# Changing a minibinder against Sea14, step by step

The target is Sea14, a modular protein from Gammaproteobacteria.

Target sequence: MMKIVMTAMVIHDDGFTTQETLLTLQKTAEQDELLGLSLNESKRLLNHAQLSIIQSQTQAYMQTHRECTHCHQRRQIKDHQTRHYHTLFGVIPIKGLRLYRCNCERNNTKSVSLLSEWLPENIHPELKYIEAKWASLMSYNLTVDRLKDILPINQ

Starting binder: GEREERRLALEQEKWDLLFQGFMAEQALIAKRAMRRESGSEGRRARLDRQIDAILEEIERLLPAFGEVRAQLAQ

All structures here are computed rather than measured, so every effect on binding is a prediction.

## Step 1: Leu18 to Tyr

Does changing the binder's Leu18 to Tyr strengthen or weaken the complex?

Prediction: It weakens it.

Leu18, on the binder's first helix, rests against the target's Glu131 and Trp134. The tyrosine variant has no reliably modelled binding position, so its contacts are unknown, but the larger ring may not fit. The starting design remains the running best.

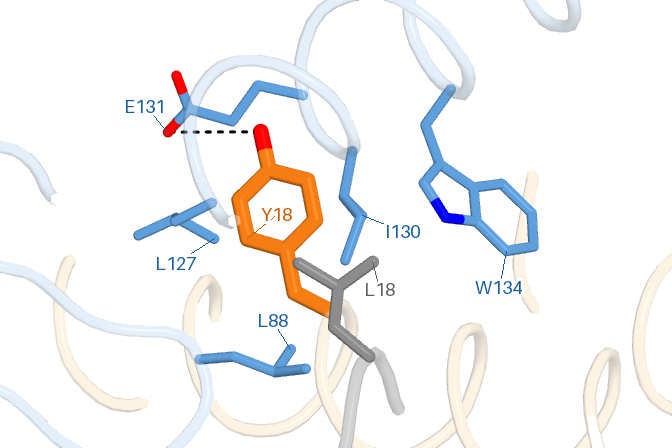
Leu18 to Tyr, with the old side chain gray, the new one orange and target residues, including Glu131 and Trp134, blue. In every panel, a dashed line is a polar contact in that particular model; the description keeps to bonds found in a majority of the models.

## Step 2: Asp16 to Ser

Is the Asp16 to Ser variant an improvement over the running best?

Prediction: No, it's on par.

A salt bridge from the first helix to the target's Lys43 becomes a hydrogen bond, and binder Ile29 picks up target Gln155. A neutral polar partner apparently serves this lysine about as well. Asp16 stays.

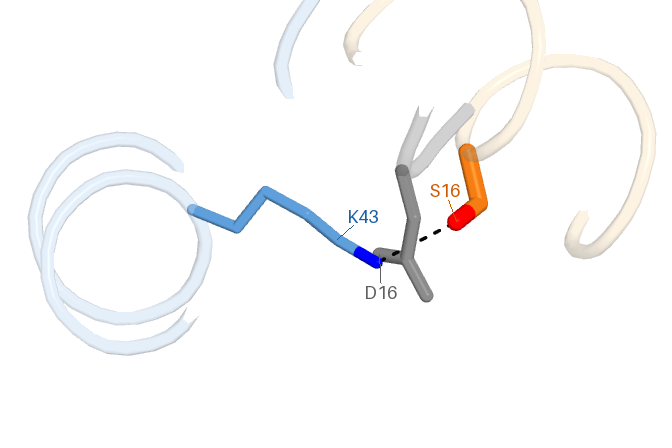
Asp16 to Ser beside the target's Lys43.

## Step 3: Glu11 to Asp

What's the binding outcome of changing Glu11 to Asp?

Prediction: No meaningful shift.

Early in the first helix, either acidic side chain lies against the target's His86, so glutamate's extra length seems unimportant. Glu11 is retained.

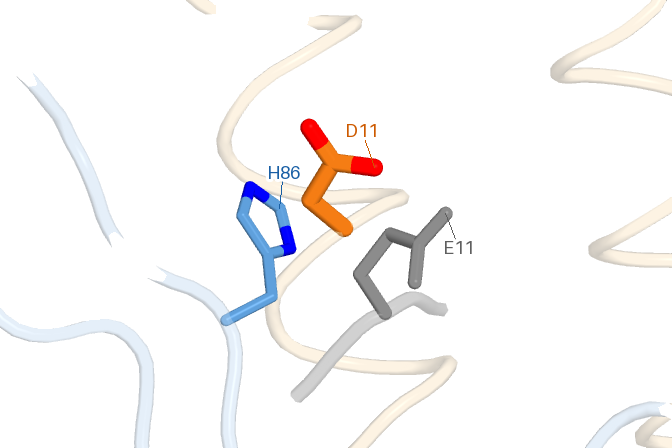
Glu11 to Asp beside the target's His86.

## Step 4: Phe22 to His

Does Phe22 to His make the complex stronger or weaker?

Prediction: Stronger.

Both rings meet the target's Leu88 and Ile130 from the first helix, but with histidine present, binder Leu18 also reaches Ile130. The smaller, more polar ring may let its neighbor settle closer. His22 joins the running best.

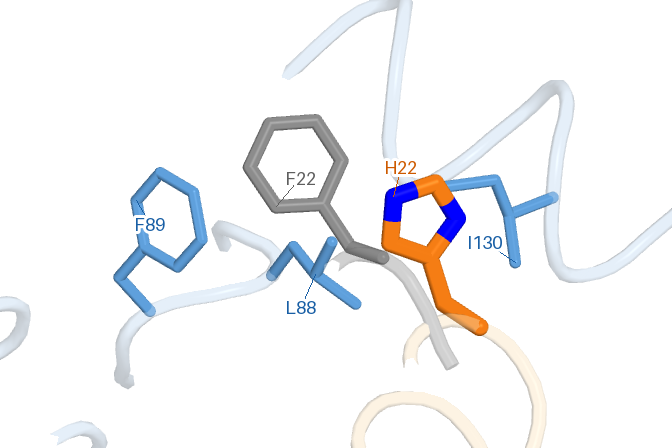
Phe22 to His near the target's Leu88, Phe89 and Ile130.

## Step 5: Leu18 to Asn

Does Leu18 to Asn improve on the running best?

Prediction: No, it's a step backward.

Leucine packs against the target's Ile130, Glu131 and Trp134. Asparagine instead touches target Leu127 and hydrogen-bonds to Glu131, while binder Lys14, Phe19 and Phe65 each lose some packing. The hydrogen bond probably cannot repay the lost hydrophobic contact. Leu18 stays.

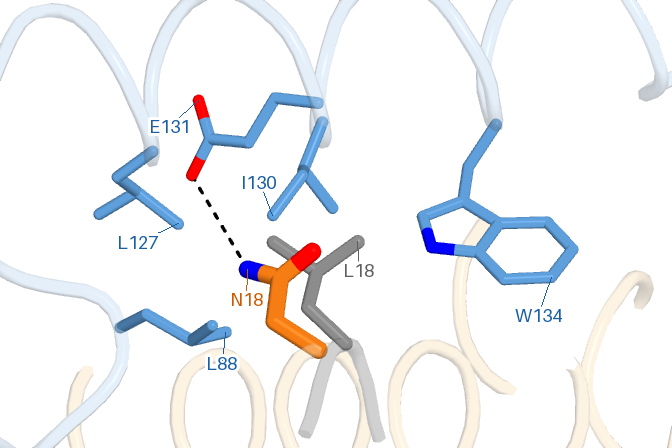
Leu18 to Asn among the target's Leu127, Ile130, Glu131 and Trp134.

## Step 6: Arg32 to Lys

What does Arg32 to Lys do to binding?

Prediction: Nothing appreciable.

Late in the first helix, both positively charged side chains donate hydrogen bonds to the target backbone at Lys148 and Leu151, which likely explains the tie. Arg32 is kept.

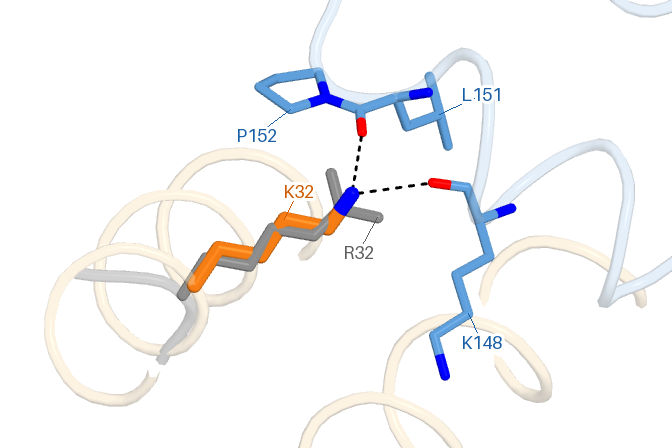
Arg32 to Lys near the target's Lys148, Leu151 and Pro152.

## Step 7: Leu55 to Arg and Phe65 to Ser

Together, do Leu55 to Arg and Phe65 to Ser strengthen or weaken the complex?

Prediction: They weaken it greatly.

On the binder's second helix, Leu55 contacts the target's Val144, Leu147 and Lys148, while Phe65 covers target Glu131, Trp134, Ala135 and Met138. The variant cannot be placed with confidence. Adding charge near Lys148 and removing an aromatic ring could both hurt these largely hydrophobic patches, but their effects cannot be separated. Neither change is kept.

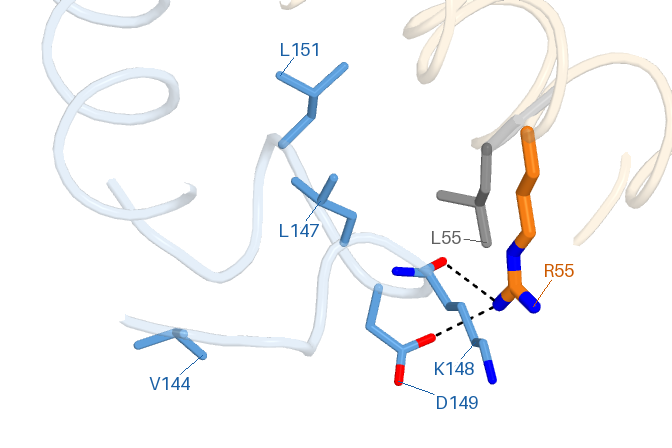
Leu55 to Arg near the target's Val144, Leu147 and Lys148.

## Step 8: Phe19 to Trp and Glu56 to Thr

Is Phe19 to Trp with Glu56 to Thr an improvement over the running best?

Prediction: No, it's a setback.

Phe19, on the first helix, nestles among the target's Leu39, Lys43, Leu46, Leu88 and Phe89. The bulkier tryptophan loses Leu46. On the second helix, Glu56 leans on target Val144, which the shorter threonine only grazes. Either loss could be responsible, and both changes are dropped.

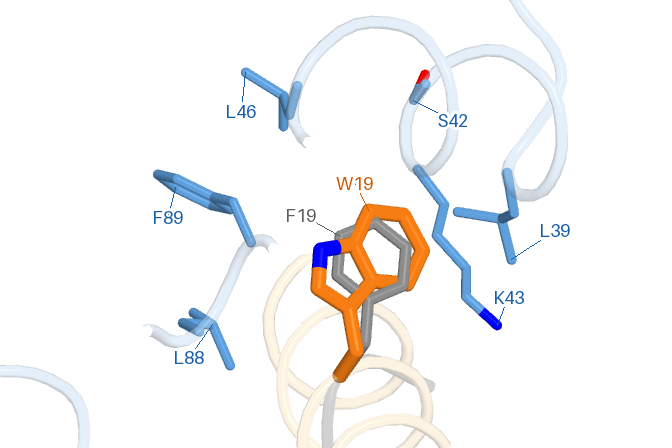
Phe19 to Trp among the target's Leu39, Lys43, Leu46, Leu88 and Phe89.

## Step 9: Gly21 to Phe and Glu59 to Ala

What's the binding outcome of pairing Gly21 to Phe with Glu59 to Ala?

Prediction: An improvement.

Gly21, on the first helix, hardly reaches the target's Trp134, whereas phenylalanine packs against it. On the second helix, alanine trades glutamate's packing with target Thr143 and Val144 for faint contact with Val144 and Leu147. Binder Leu62 also shifts from target Trp134 and Leu137 to Met138.

The aromatic contact is a plausible source of the gain, though neither change is tested alone. Both are carried forward.

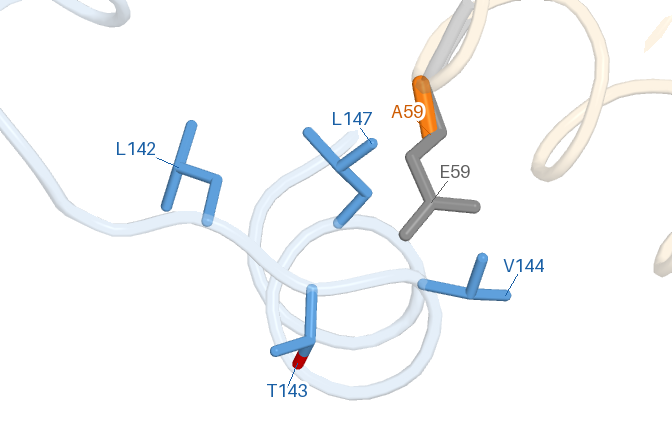
Glu59 to Ala near the target's Thr143, Val144 and Leu147.

## Step 10: Phe19 to Gln

Does Phe19 to Gln strengthen or weaken the complex?

Prediction: It weakens it.

Glutamine still meets the target's Lys43 and Leu88 but gives up Leu39, Leu46 and Phe89. A flexible polar amide seems a poor substitute for a ring in this oily pocket. Phe19 stays.

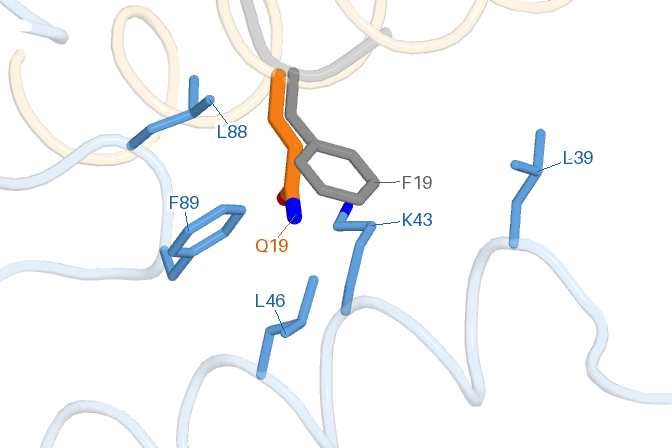
Phe19 to Gln near the target's Leu39, Leu46 and Phe89.

## Step 11: Asp52 to Gln

Is the Asp52 to Gln variant better than the running best?

Prediction: No, they are about level.

Asp52, on the second helix, forms a salt bridge with the target's Lys148. Glutamine loses it and merely brushes target Val144, suggesting that this charge pair adds little. Asp52 remains.

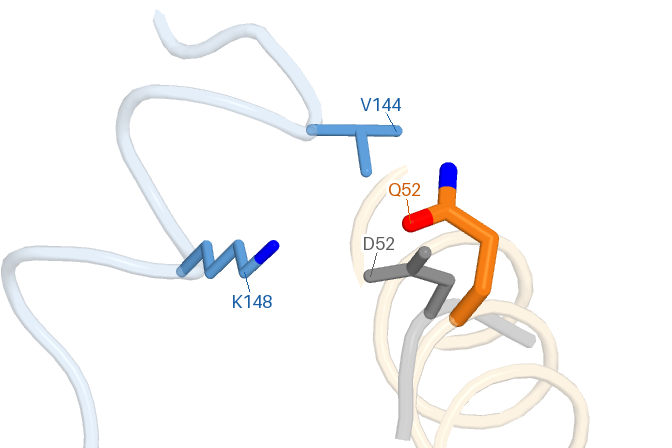
Asp52 to Gln beside the target's Val144 and Lys148.

## Step 12: Trp15 to Val

How does binding respond to changing Trp15 to Val?

Prediction: With a large improvement.

From the first helix, tryptophan lies against the target's Leu88, Phe89 and Gly90. Valine loses Phe89, but binder Gln12, Leu18 and Met23 gain contact with target Val91, Leu127 and Leu39, respectively. The bulky ring may have been preventing the rest of the helix from seating closely. Val15 enters the running best.

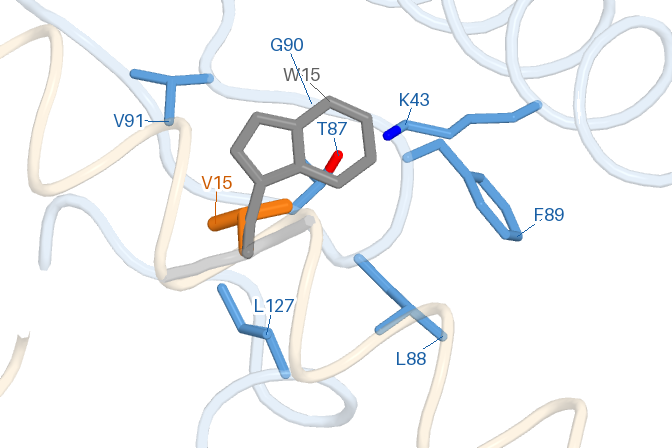
Trp15 to Val near the target's Leu88, Phe89 and Gly90.

## Step 13: Val15 to Ile

Does Val15 to Ile tighten or loosen the complex?

Prediction: It does neither.

Isoleucine keeps valine's contacts with the target's Leu88 and Gly90 and adds Leu127, which binder Leu18 in turn loses. The site appears to accept either compact, branched side chain. Val15 stays.

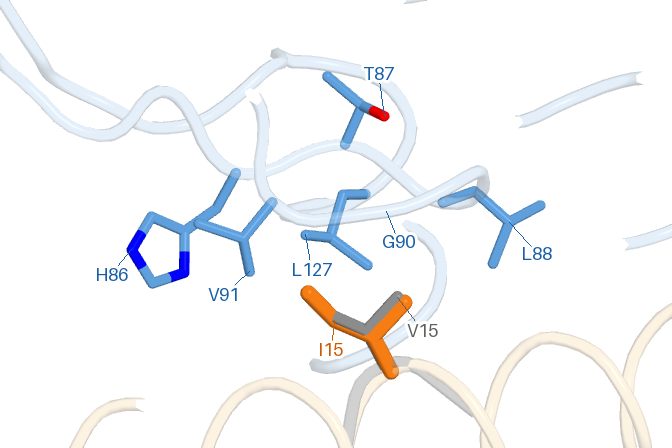
Val15 to Ile near the target's Leu88, Gly90 and Leu127.

## Step 14: Phe19 to Ile

Is Phe19 to Ile an improvement over the running best?

Prediction: No, it loses ground.

In the pocket that phenylalanine fills, isoleucine only skims the target's Leu88. Binder Leu8, Gln12 and Val15 lose contacts too. Hydrophobicity alone seems insufficient without the ring's reach and shape. Phe19 is retained.

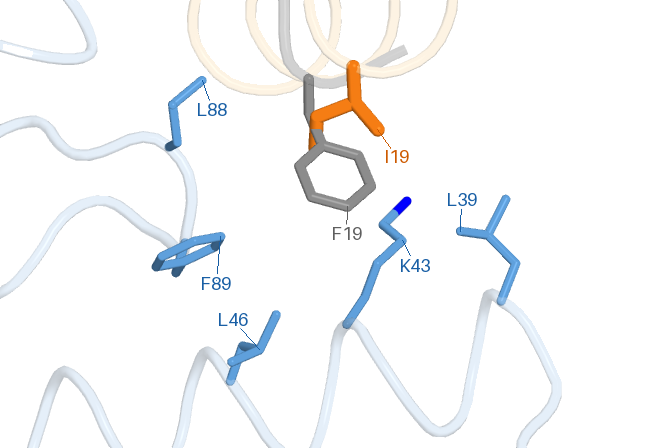
Phe19 to Ile among the target's Leu39, Leu46, Leu88 and Phe89.

## Step 15: Val15 to Trp and His22 to Phe

What's the binding outcome of combining Val15 to Trp with His22 to Phe?

Prediction: A large reduction.

Both changes restore starting residues. Tryptophan now meets the target's His86, Val91 and Leu127 instead of valine's partners, Leu88 and Gly90. Phenylalanine keeps target Leu88 but loses Ile130, and binder Leu8, Gln12 and Leu18 shed contacts. This agrees with steps 4 and 12, though each change's share is unknown. Val15 and His22 stay.

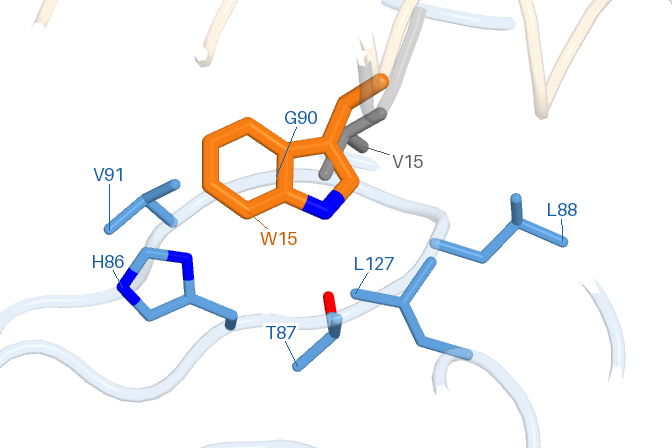
Val15 to Trp near the target's His86, Val91 and Leu127.

## Step 16: Ile29 to Leu

Does Ile29 to Leu strengthen or weaken the complex?

Prediction: Neither.

These similarly sized hydrophobic side chains both rest on the target's Pro152 from the first helix, so their branching seems to matter little. Ile29 is kept.

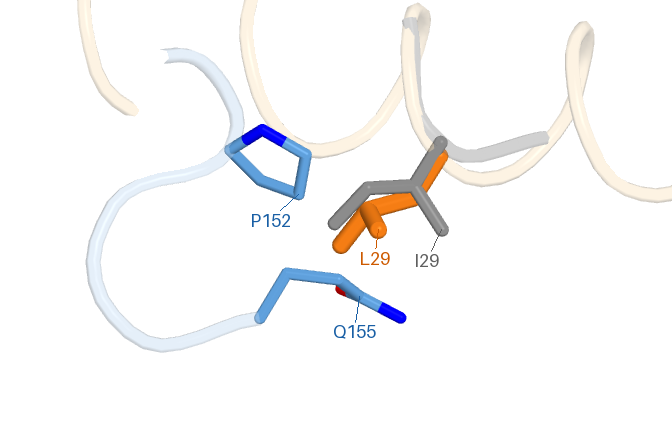
Ile29 to Leu beside the target's Pro152 and Gln155.

## Step 17: Phe65 to Trp

Does the Phe65 to Trp variant beat the running best?

Prediction: No, it's comparable.

Both rings contact the target's Trp134 and Ala135. Tryptophan exchanges target Met138 for Tyr140 and hydrogen-bonds to the Trp134 backbone. Meanwhile, binder Arg69 swaps its salt bridge with target Glu131 for a hydrogen bond to Tyr140. Gains and losses may cancel, and Phe65 stays.

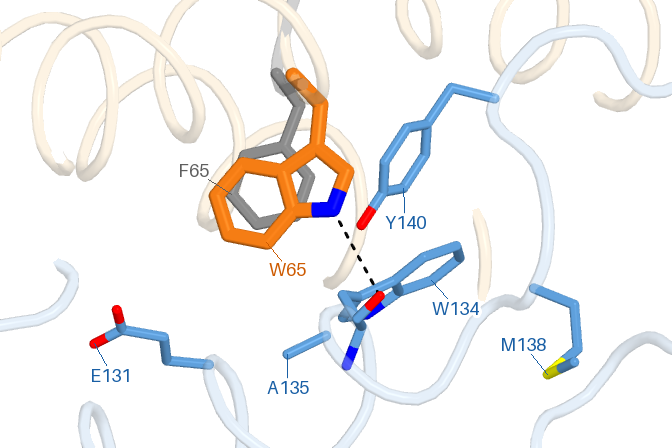
Phe65 to Trp among the target's Trp134, Ala135, Met138 and Tyr140.

## Step 18: Leu18 to Gln

What happens to binding when Leu18 changes to Gln?

Prediction: It falls sharply.

Glutamine retains the target's Leu127 and Glu131 but loses Ile130 and Trp134, and binder Lys14, His22 and Phe65 also lose packing. As with asparagine, a polar amide appears ill suited to this largely hydrophobic spot. Leu18 remains.

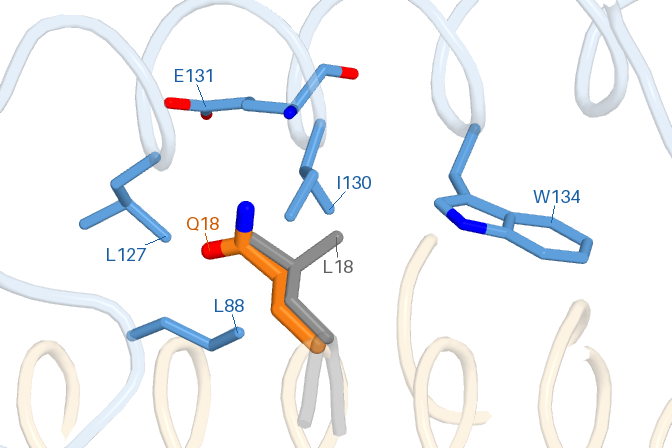
Leu18 to Gln among the target's Leu127, Ile130, Glu131 and Trp134.

## The resulting design

The overall best comes from step 12 and carries Trp15 to Val, Gly21 to Phe, Phe22 to His and Glu59 to Ala. It is predicted to bind far better than the starting design, with a confidently modelled interface.

Final binder: GEREERRLALEQEKVDLLFQFHMAEQALIAKRAMRRESGSEGRRARLDRQIDAILEEIARLLPAFGEVRAQLAQ

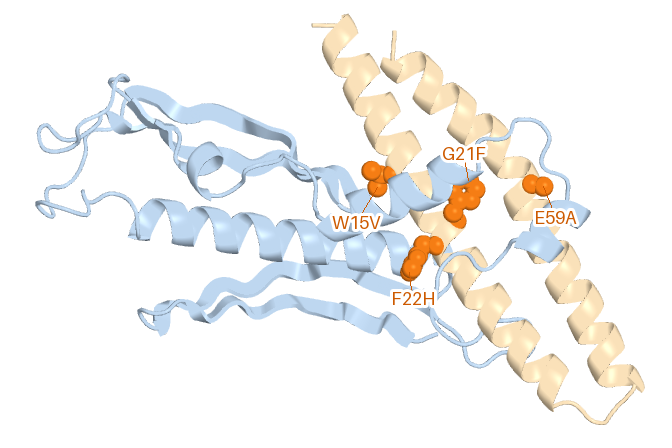
The final complex, with the target pale blue, the binder pale orange and side chains that differ from the start as orange spheres.

## What Sea14 wants from a binder

The predictions favor a carefully sized hydrophobic core on the binder's first helix. Leu18 fits against target Leu127, Ile130, Glu131 and Trp134, while Phe19 fills the target pocket around Leu39, Leu46 and Phe89. Binder position 15 does best with valine or isoleucine, and position 22 with histidine over phenylalanine. Phe21, facing target Trp134, is favored together with binder Ala59.

On the second helix, the predictions support keeping Leu55 and an aromatic residue at 65, although the evidence for needing them comes from a paired change. Binder positions 11, 16, 29, 32 and 52 each tolerate the alternative tried, even when a salt bridge is lost.

For predicted binding, avoid amides or tyrosine at 18, glutamine or isoleucine at 19, tryptophan at 15, and the binder pairs Arg55 with Ser65 and Trp19 with Thr56.